Designing a minibinder against a Flavobacterium DUF4240 domain-containing protein

Target sequence: MKLQPTEVLTEDKFWQIIEKSLKTTNTLYPTLDEQQELLVSELKKLSIKEIIAYDCIFRDLKHKAYKQDLWAVAYIVMGGCSDDGFMDFRNWLITRGKNVFYKALEDADSLNDEFNKIQKEDIPEWEDVSYLPMGVIEEEFEKDFDEEATKYDFEYSKEPEINFEWEEDNEESMRAVCPNTFDQWWCNDRF

Starting binder sequence: PEDRRIRLRHSRDGSVYAEYFVRGEQYRVPVYEVYRGDRYYYYIYYDGRWYVYDESTRRFEPV

Predicted structure:
Amino acid sequence: MKLQPTEVLTEDKFWQIIEKSLKTTNTLYPTLDEQQELLVSELKKLSIKEIIAYDCIFRDLKHKAYKQDLWAVAYIVMGGCSDDGFMDFRNWLITRGKNVFYKALEDADSLNDEFNKIQKEDIPEWEDVSYLPMGVIEEEFEKDFDEEATKYDFEYSKEPEINFEWEEDNEESMRAVCPNTFDQWWCNDRF
Amino acid sequence: PEDRRIRLRHSRDGSVYAEYFVRGEQYRVPVYEVYRGDRYYYYIYYDGRWYVYDESTRRFEPV
């Protein structure tokens, strides 16, 4: 029987967890390492079932962000972006919180406001954040993640199909999709 | 690469590689994965030098 992850952990609670991890005393984002400590701390407060629901929700949100305009933003900001790079970018995007995430889904160019908030040694990519649920379950609860995940049979979304309006060899096509991000970040070499 | 953004990637099929871009064009660099002291280390050979991946900076640093 398929269970909806949001019946176990509401999306509002998911976002509360993310937003607690963004706690900072200044206008910059915390470092990814600082944020990770807080995320792990919050995940440890959940039941195994809730941690797995969190993982499902995270993946579903990553699928919602599988969009050509967001890929253009990632490509522009990092000077190129593979499939794997885009996965890590979307992990970073989700961890910026509900408002940033949903605004970016509606207008990818809105992310232009966020990159100056990243500390100098960080980048807008975060592969390891997707492994935190597994790490907590295996290290703190001493259970096998895959074994526990199969107990609940959560429903997962599928990654959507993508059609590009921009081309790698066509700067004008990139600018057309994300003009403010392109003008500020293309060839900037910050990241 | 001190000034080059060479990134470590874990592909969905479980393989590990490194990549960088020059004005959008992708280049791949083979990664040598070494298990030692209960952790994995990731090395690349690039431009005549060995580099090891630093998990904290997310960059390849000179060996």

All structures and outcomes here are computed, and none has been measured.

1. Problem: The parent, meaning the best design so far, receives R5E, R7H and F21W. Binder R5 grazes target F191, R7 packs on target I123 and salt-bridges E125, and F21 rests on target G79, G80, C81 and S82. Are these changes predicted to be harmful or helpful?

Solution: Very harmful, apparently. No reliable pose emerges, and the parent stays. Lost positive charge or an oversized ring could be responsible.

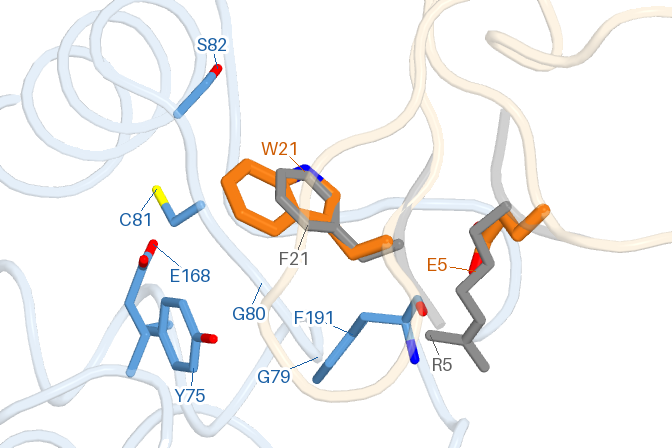
F21W and R5E on the parent's pose near target G79–S82 and F191, with old side chains gray, new ones orange and target residues blue. Here and below, any dashes link polar atoms that lie close in one sampled model; the text follows the consensus of the predictions, so the two can differ.

2. Problem: Binder R7 pairs with target E125, and R23 brushes target G79 and W186. For R7E with R23N, which way does predicted binding move?

Solution: Sharply downward, with no dependable placement. Glutamate at position 7 would plausibly repel E125, though R23N may contribute.

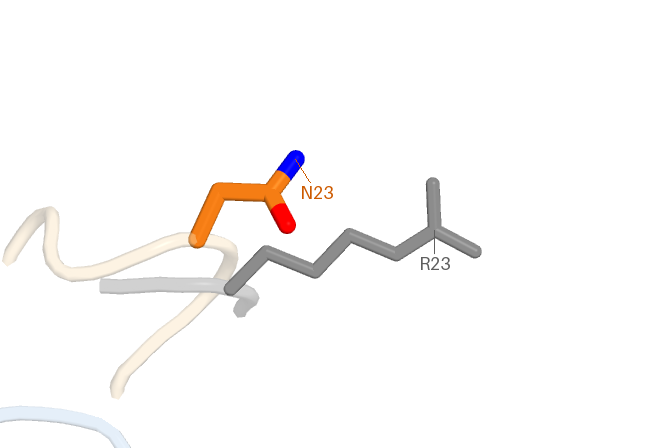
R23N on the parent's pose, with no target residue close enough to draw.

3. Problem: Binder H10 packs against and hydrogen-bonds to target E127, while R49 has no steady contact. Does H10V with R49E retain less predicted affinity than the parent?

Solution: Yes, it retains less. V10 still packs on E127 but cannot supply the hydrogen bond. E49 makes no steady contact, although its reversed charge may suit this acidic target poorly.

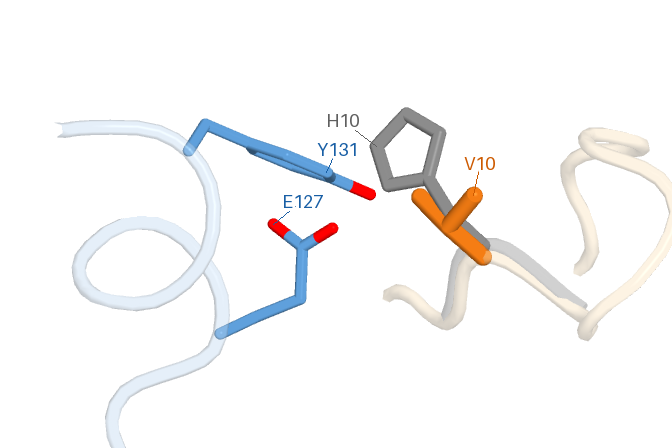
H10V beside target E127 and Y131.

4. Problem: Binder R12 packs on target M87 and salt-bridges E159; R58 does likewise with target L32 and D33. Is R12K with R58F expected to bind less or more avidly?

Solution: Less avidly. K12 only skims M87, and F58 lies on target D122 and I123 in a shifted pose. Binder R5 and R7 gain bonds to target D189 and F191, respectively, but R7 loses its E125 bridge, and binder G24 its backbone hydrogen bonds to target Y75 and G79. The original arginines probably help hold the binder in register.

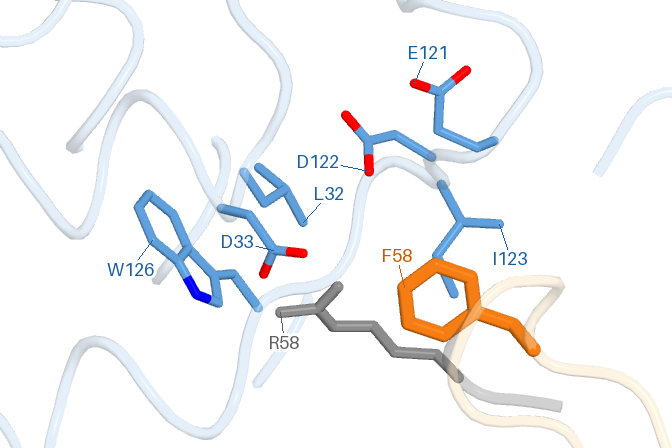
R58F with target L32, D33, D122 and I123.

5. Problem: Binder R5 grazes target F191, R7 engages I123 and E125, and Y17 packs against and hydrogen-bonds to target D84. What do R5Q, R7I and Y17M do to predicted affinity?

Solution: They reduce it greatly, leaving no credible pose. Isoleucine and methionine can pack, but presumably cannot replace the polar bonds to E125 and D84.

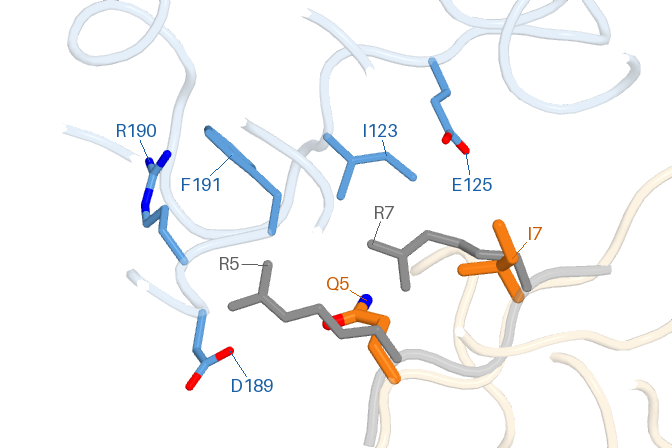
R5Q and R7I on the parent's pose near target I123, E125 and F191.

6. Problem: Binder R9 packs on target D84 and bridges both D88 and E125. Y17 also holds D84, and R5 lightly touches target F191. Do R5L, R9M and Y17N help or harm predicted binding?

Solution: They harm it badly, and the binder has no convincing placement. Removing the charge between two target acids is a likely cause, but three simultaneous changes prevent a firm assignment.

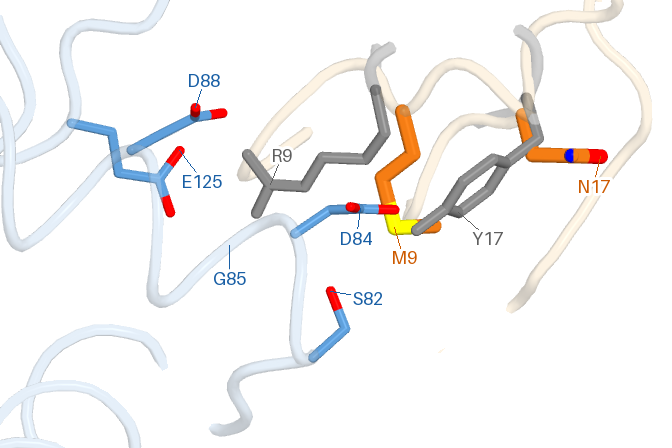
R9M and Y17N on the parent's pose near target D84, D88 and E125.

7. Problem: Binder S11 just reaches target D84, and R12 contacts target M87 and E159. In which direction do S11N and R12K move computed binding?

Solution: Steeply downward. Neither new residue keeps a steady contact. As in design 4, the shorter lysine may fail to reach E159, but R12K is not tested alone.

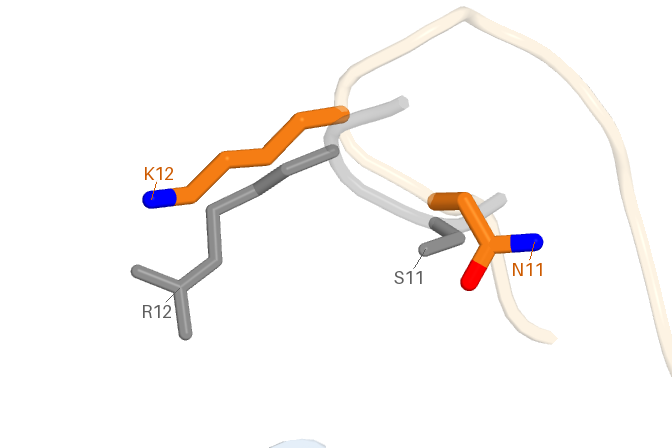
R12K and S11N, with the parent laid onto the variant's pose and no target residue close enough to draw.

8. Problem: Binder F21 covers target G79–S82, while E55 sits near the like charge of target D128. Does F21Y with E55D retain less predicted affinity?

Solution: Yes, far less. Y21 keeps the packing and adds a hydrogen bond to the S82 backbone, and D55 has no steady contact. Binder R9 stops packing on target D84, but the contacts hardly explain so large a loss.

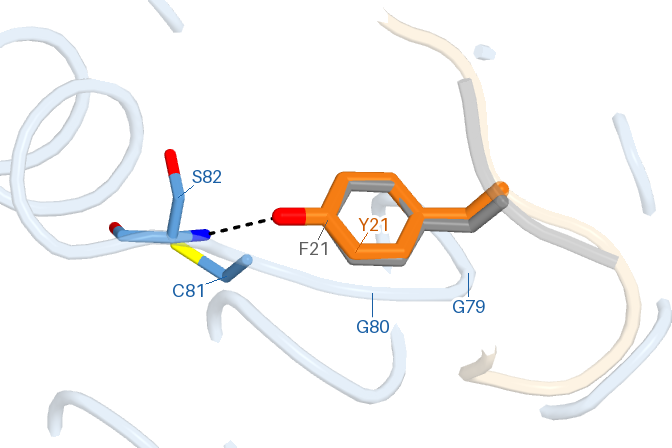
F21Y against target G79–S82.

9. Problem: Binder S11 brushes target D84, and F21 lies over target G79–S82. Should we expect S11E with F21Q to bind less or more avidly?

Solution: Much less avidly, with no trustworthy pose. Glutamate may repel D84, and glutamine lacks a flat ring to lay against the exposed backbone of the glycines.

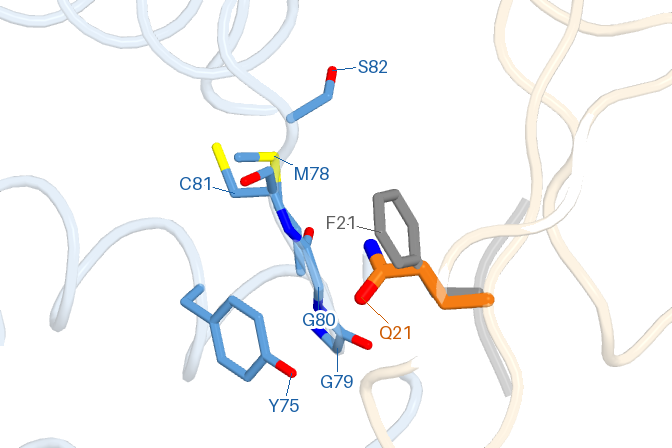
F21Q on the parent's pose near target G79–S82.

10. Problem: Binder R7 contacts target I123 and E125, while R23 skims target G79 and W186. What is the predicted effect of R7Y with R23F on affinity?

Solution: A large reduction, without a reliable pose. Aromatic bulk apparently cannot replace these arginines. Every replacement of R7 so far forfeits its full positive charge, though always alongside other changes.

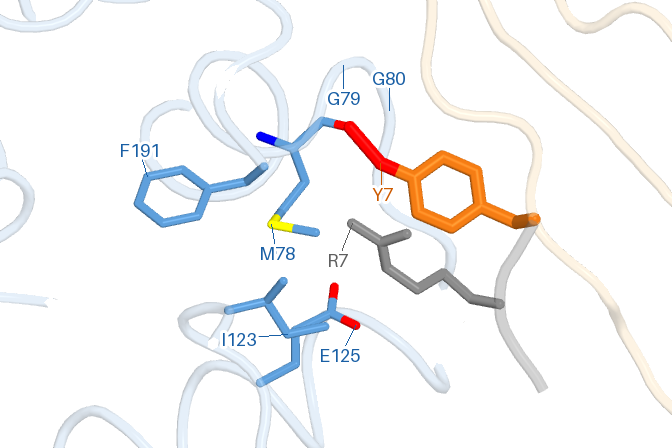
R7Y near target I123, E125 and F191.

11. Problem: Neither E2 nor E33 of the binder touches the target steadily. Are E2D and E33Q harmful or helpful in the prediction?

Solution: Helpful, apparently, and this design becomes the parent. Both positions remain out of steady contact. Elsewhere, binder R5 gains a salt bridge to target D189, R23 packs on target C187, and R59 hydrogen-bonds to the backbone of target E121. Removing a negative charge through E33Q may help, but any effect appears indirect.

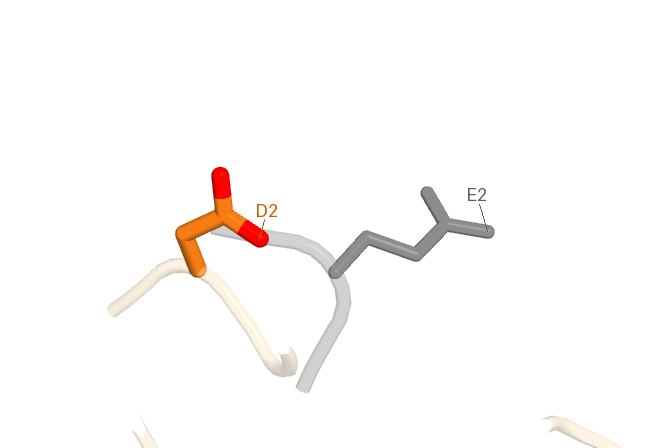
E2D, with no target residue close enough to draw.

12. Problem: Binder D3 and V16 lack steady contacts, and S11 only grazes target D84. Which way do D3S, S11H and V16T move predicted binding?

Solution: Upward, so all three join E2D and E33Q in the parent. H11 packs against and hydrogen-bonds to D84, while S3 and T16 make no steady contact. Histidine seems to offer a reach and geometry that serine, asparagine and glutamate do not. D3S also removes an acid, so the credit may be shared.

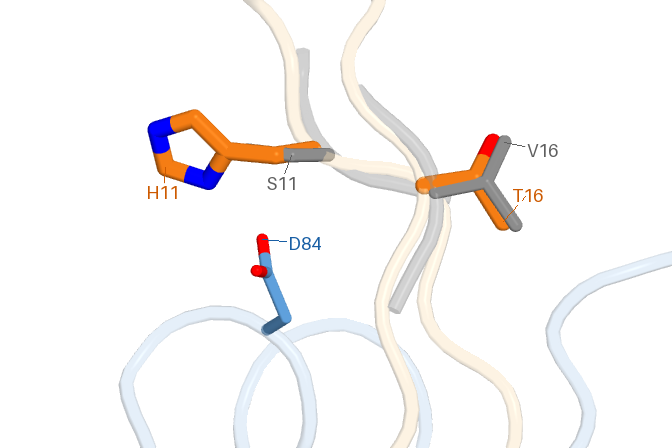
S11H and V16T, with target D84.

13. Problem: Binder F21 rests on target G79–S82, and R58 engages target L32 and D33. Does F21S with R58V retain less modelled affinity than the parent?

Solution: Yes, much less, and no dependable pose is found. These small side chains probably give up both the ring packing and the D33 salt bridge.

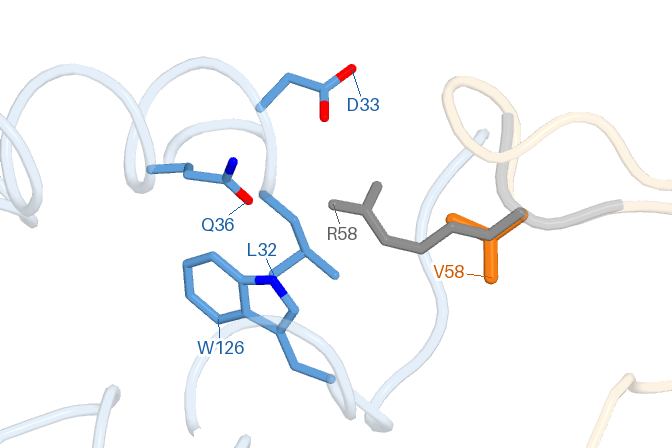
R58V on the parent's pose near target L32, D33 and Q36.

14. Problem: Binder Y17 hydrogen-bonds to target D84, and F21 covers target G79–S82. Is Y17M with F21Q predicted to bind less or more avidly?

Solution: Far less avidly, with no credible placement. Methionine lacks the hydroxyl for D84 and glutamine lacks the ring, so either could be responsible.

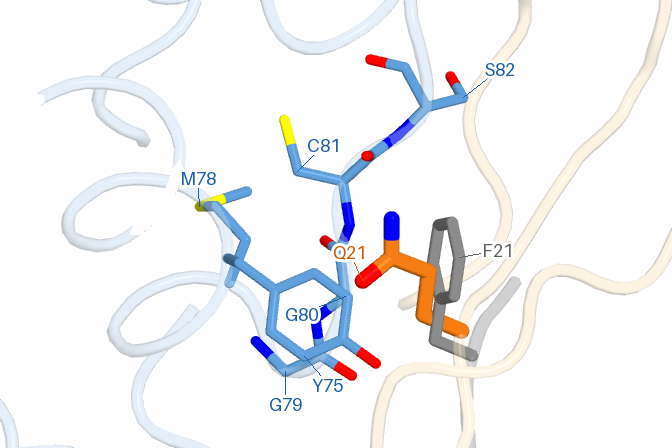
F21Q on the parent's pose beside target Y75 and M78–S82.

15. Problem: Binder F21 packs on target G79–S82, and E55 now has no steady contact. What do F21Y and E55Q do to computed affinity?

Solution: They reduce it, and the parent stays. Y21 packs on G79–C81 and hydrogen-bonds to the S82 backbone, while Q55 brushes target D128. Together with design 8, this suggests that the hydroxyl fits poorly despite its bond, although both designs also change position 55.

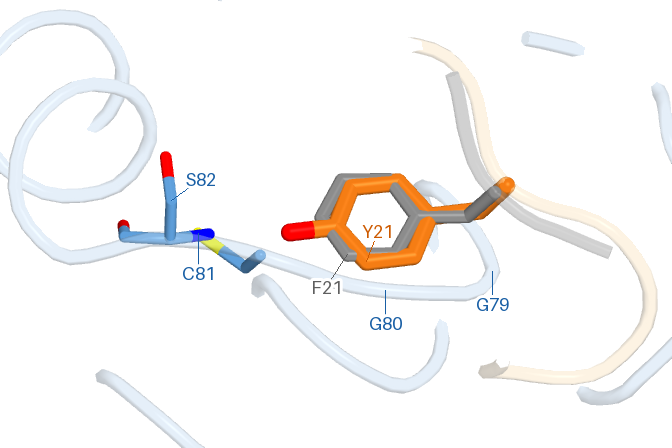
F21Y beside target G79–S82.

The best overall is design 12, which carries E2D, D3S, S11H, V16T and E33Q and is predicted to bind far better than the start.

Final binder sequence: PDSRRIRLRHHRDGSTYAEYFVRGEQYRVPVYQVYRGDRYYYYIYYDGRWYVYDESTRRFEPV

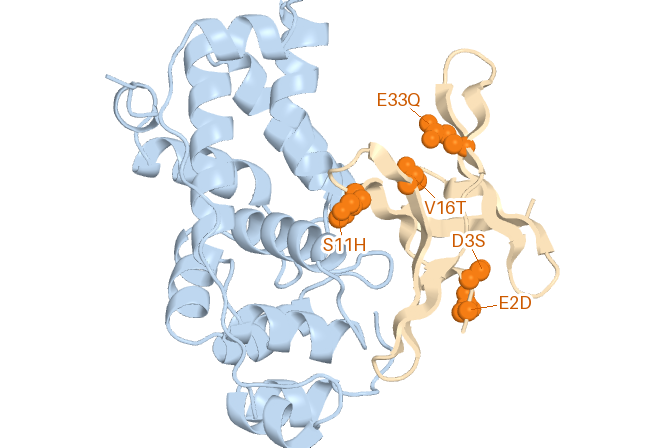
The final complex, with the target pale blue, the binder pale orange and side chains that differ from the start as orange spheres.

What does this target want from a binder? The predictions favor arginines facing its acids: binder R5 at target D189, R7 at E125, R9 between D88 and E125, and R58 at D33. They favor hydrogen-bonding rings, binder H11 and Y17, at target D84, with binder H10 packed on E127. R12 seems worth keeping, although its early contacts are not evident in the final complex.

At the target's G79–S82 loop, the preferred side chain is phenylalanine at binder position 21. Nearby, binder E19 bonds to target S82, and the G24 backbone bonds to target Y75 and G79. Binder R23 and R59 add contacts with target C187 and E121.

The predictions argue against trading the interface arginines for neutral or acidic residues, removing the Y17 hydroxyl, or making position 21 smaller, larger or more polar. Both improved designs shed an acid away from the interface, which may be worth repeating. Since every design combines changes, each single-position preference remains an inference.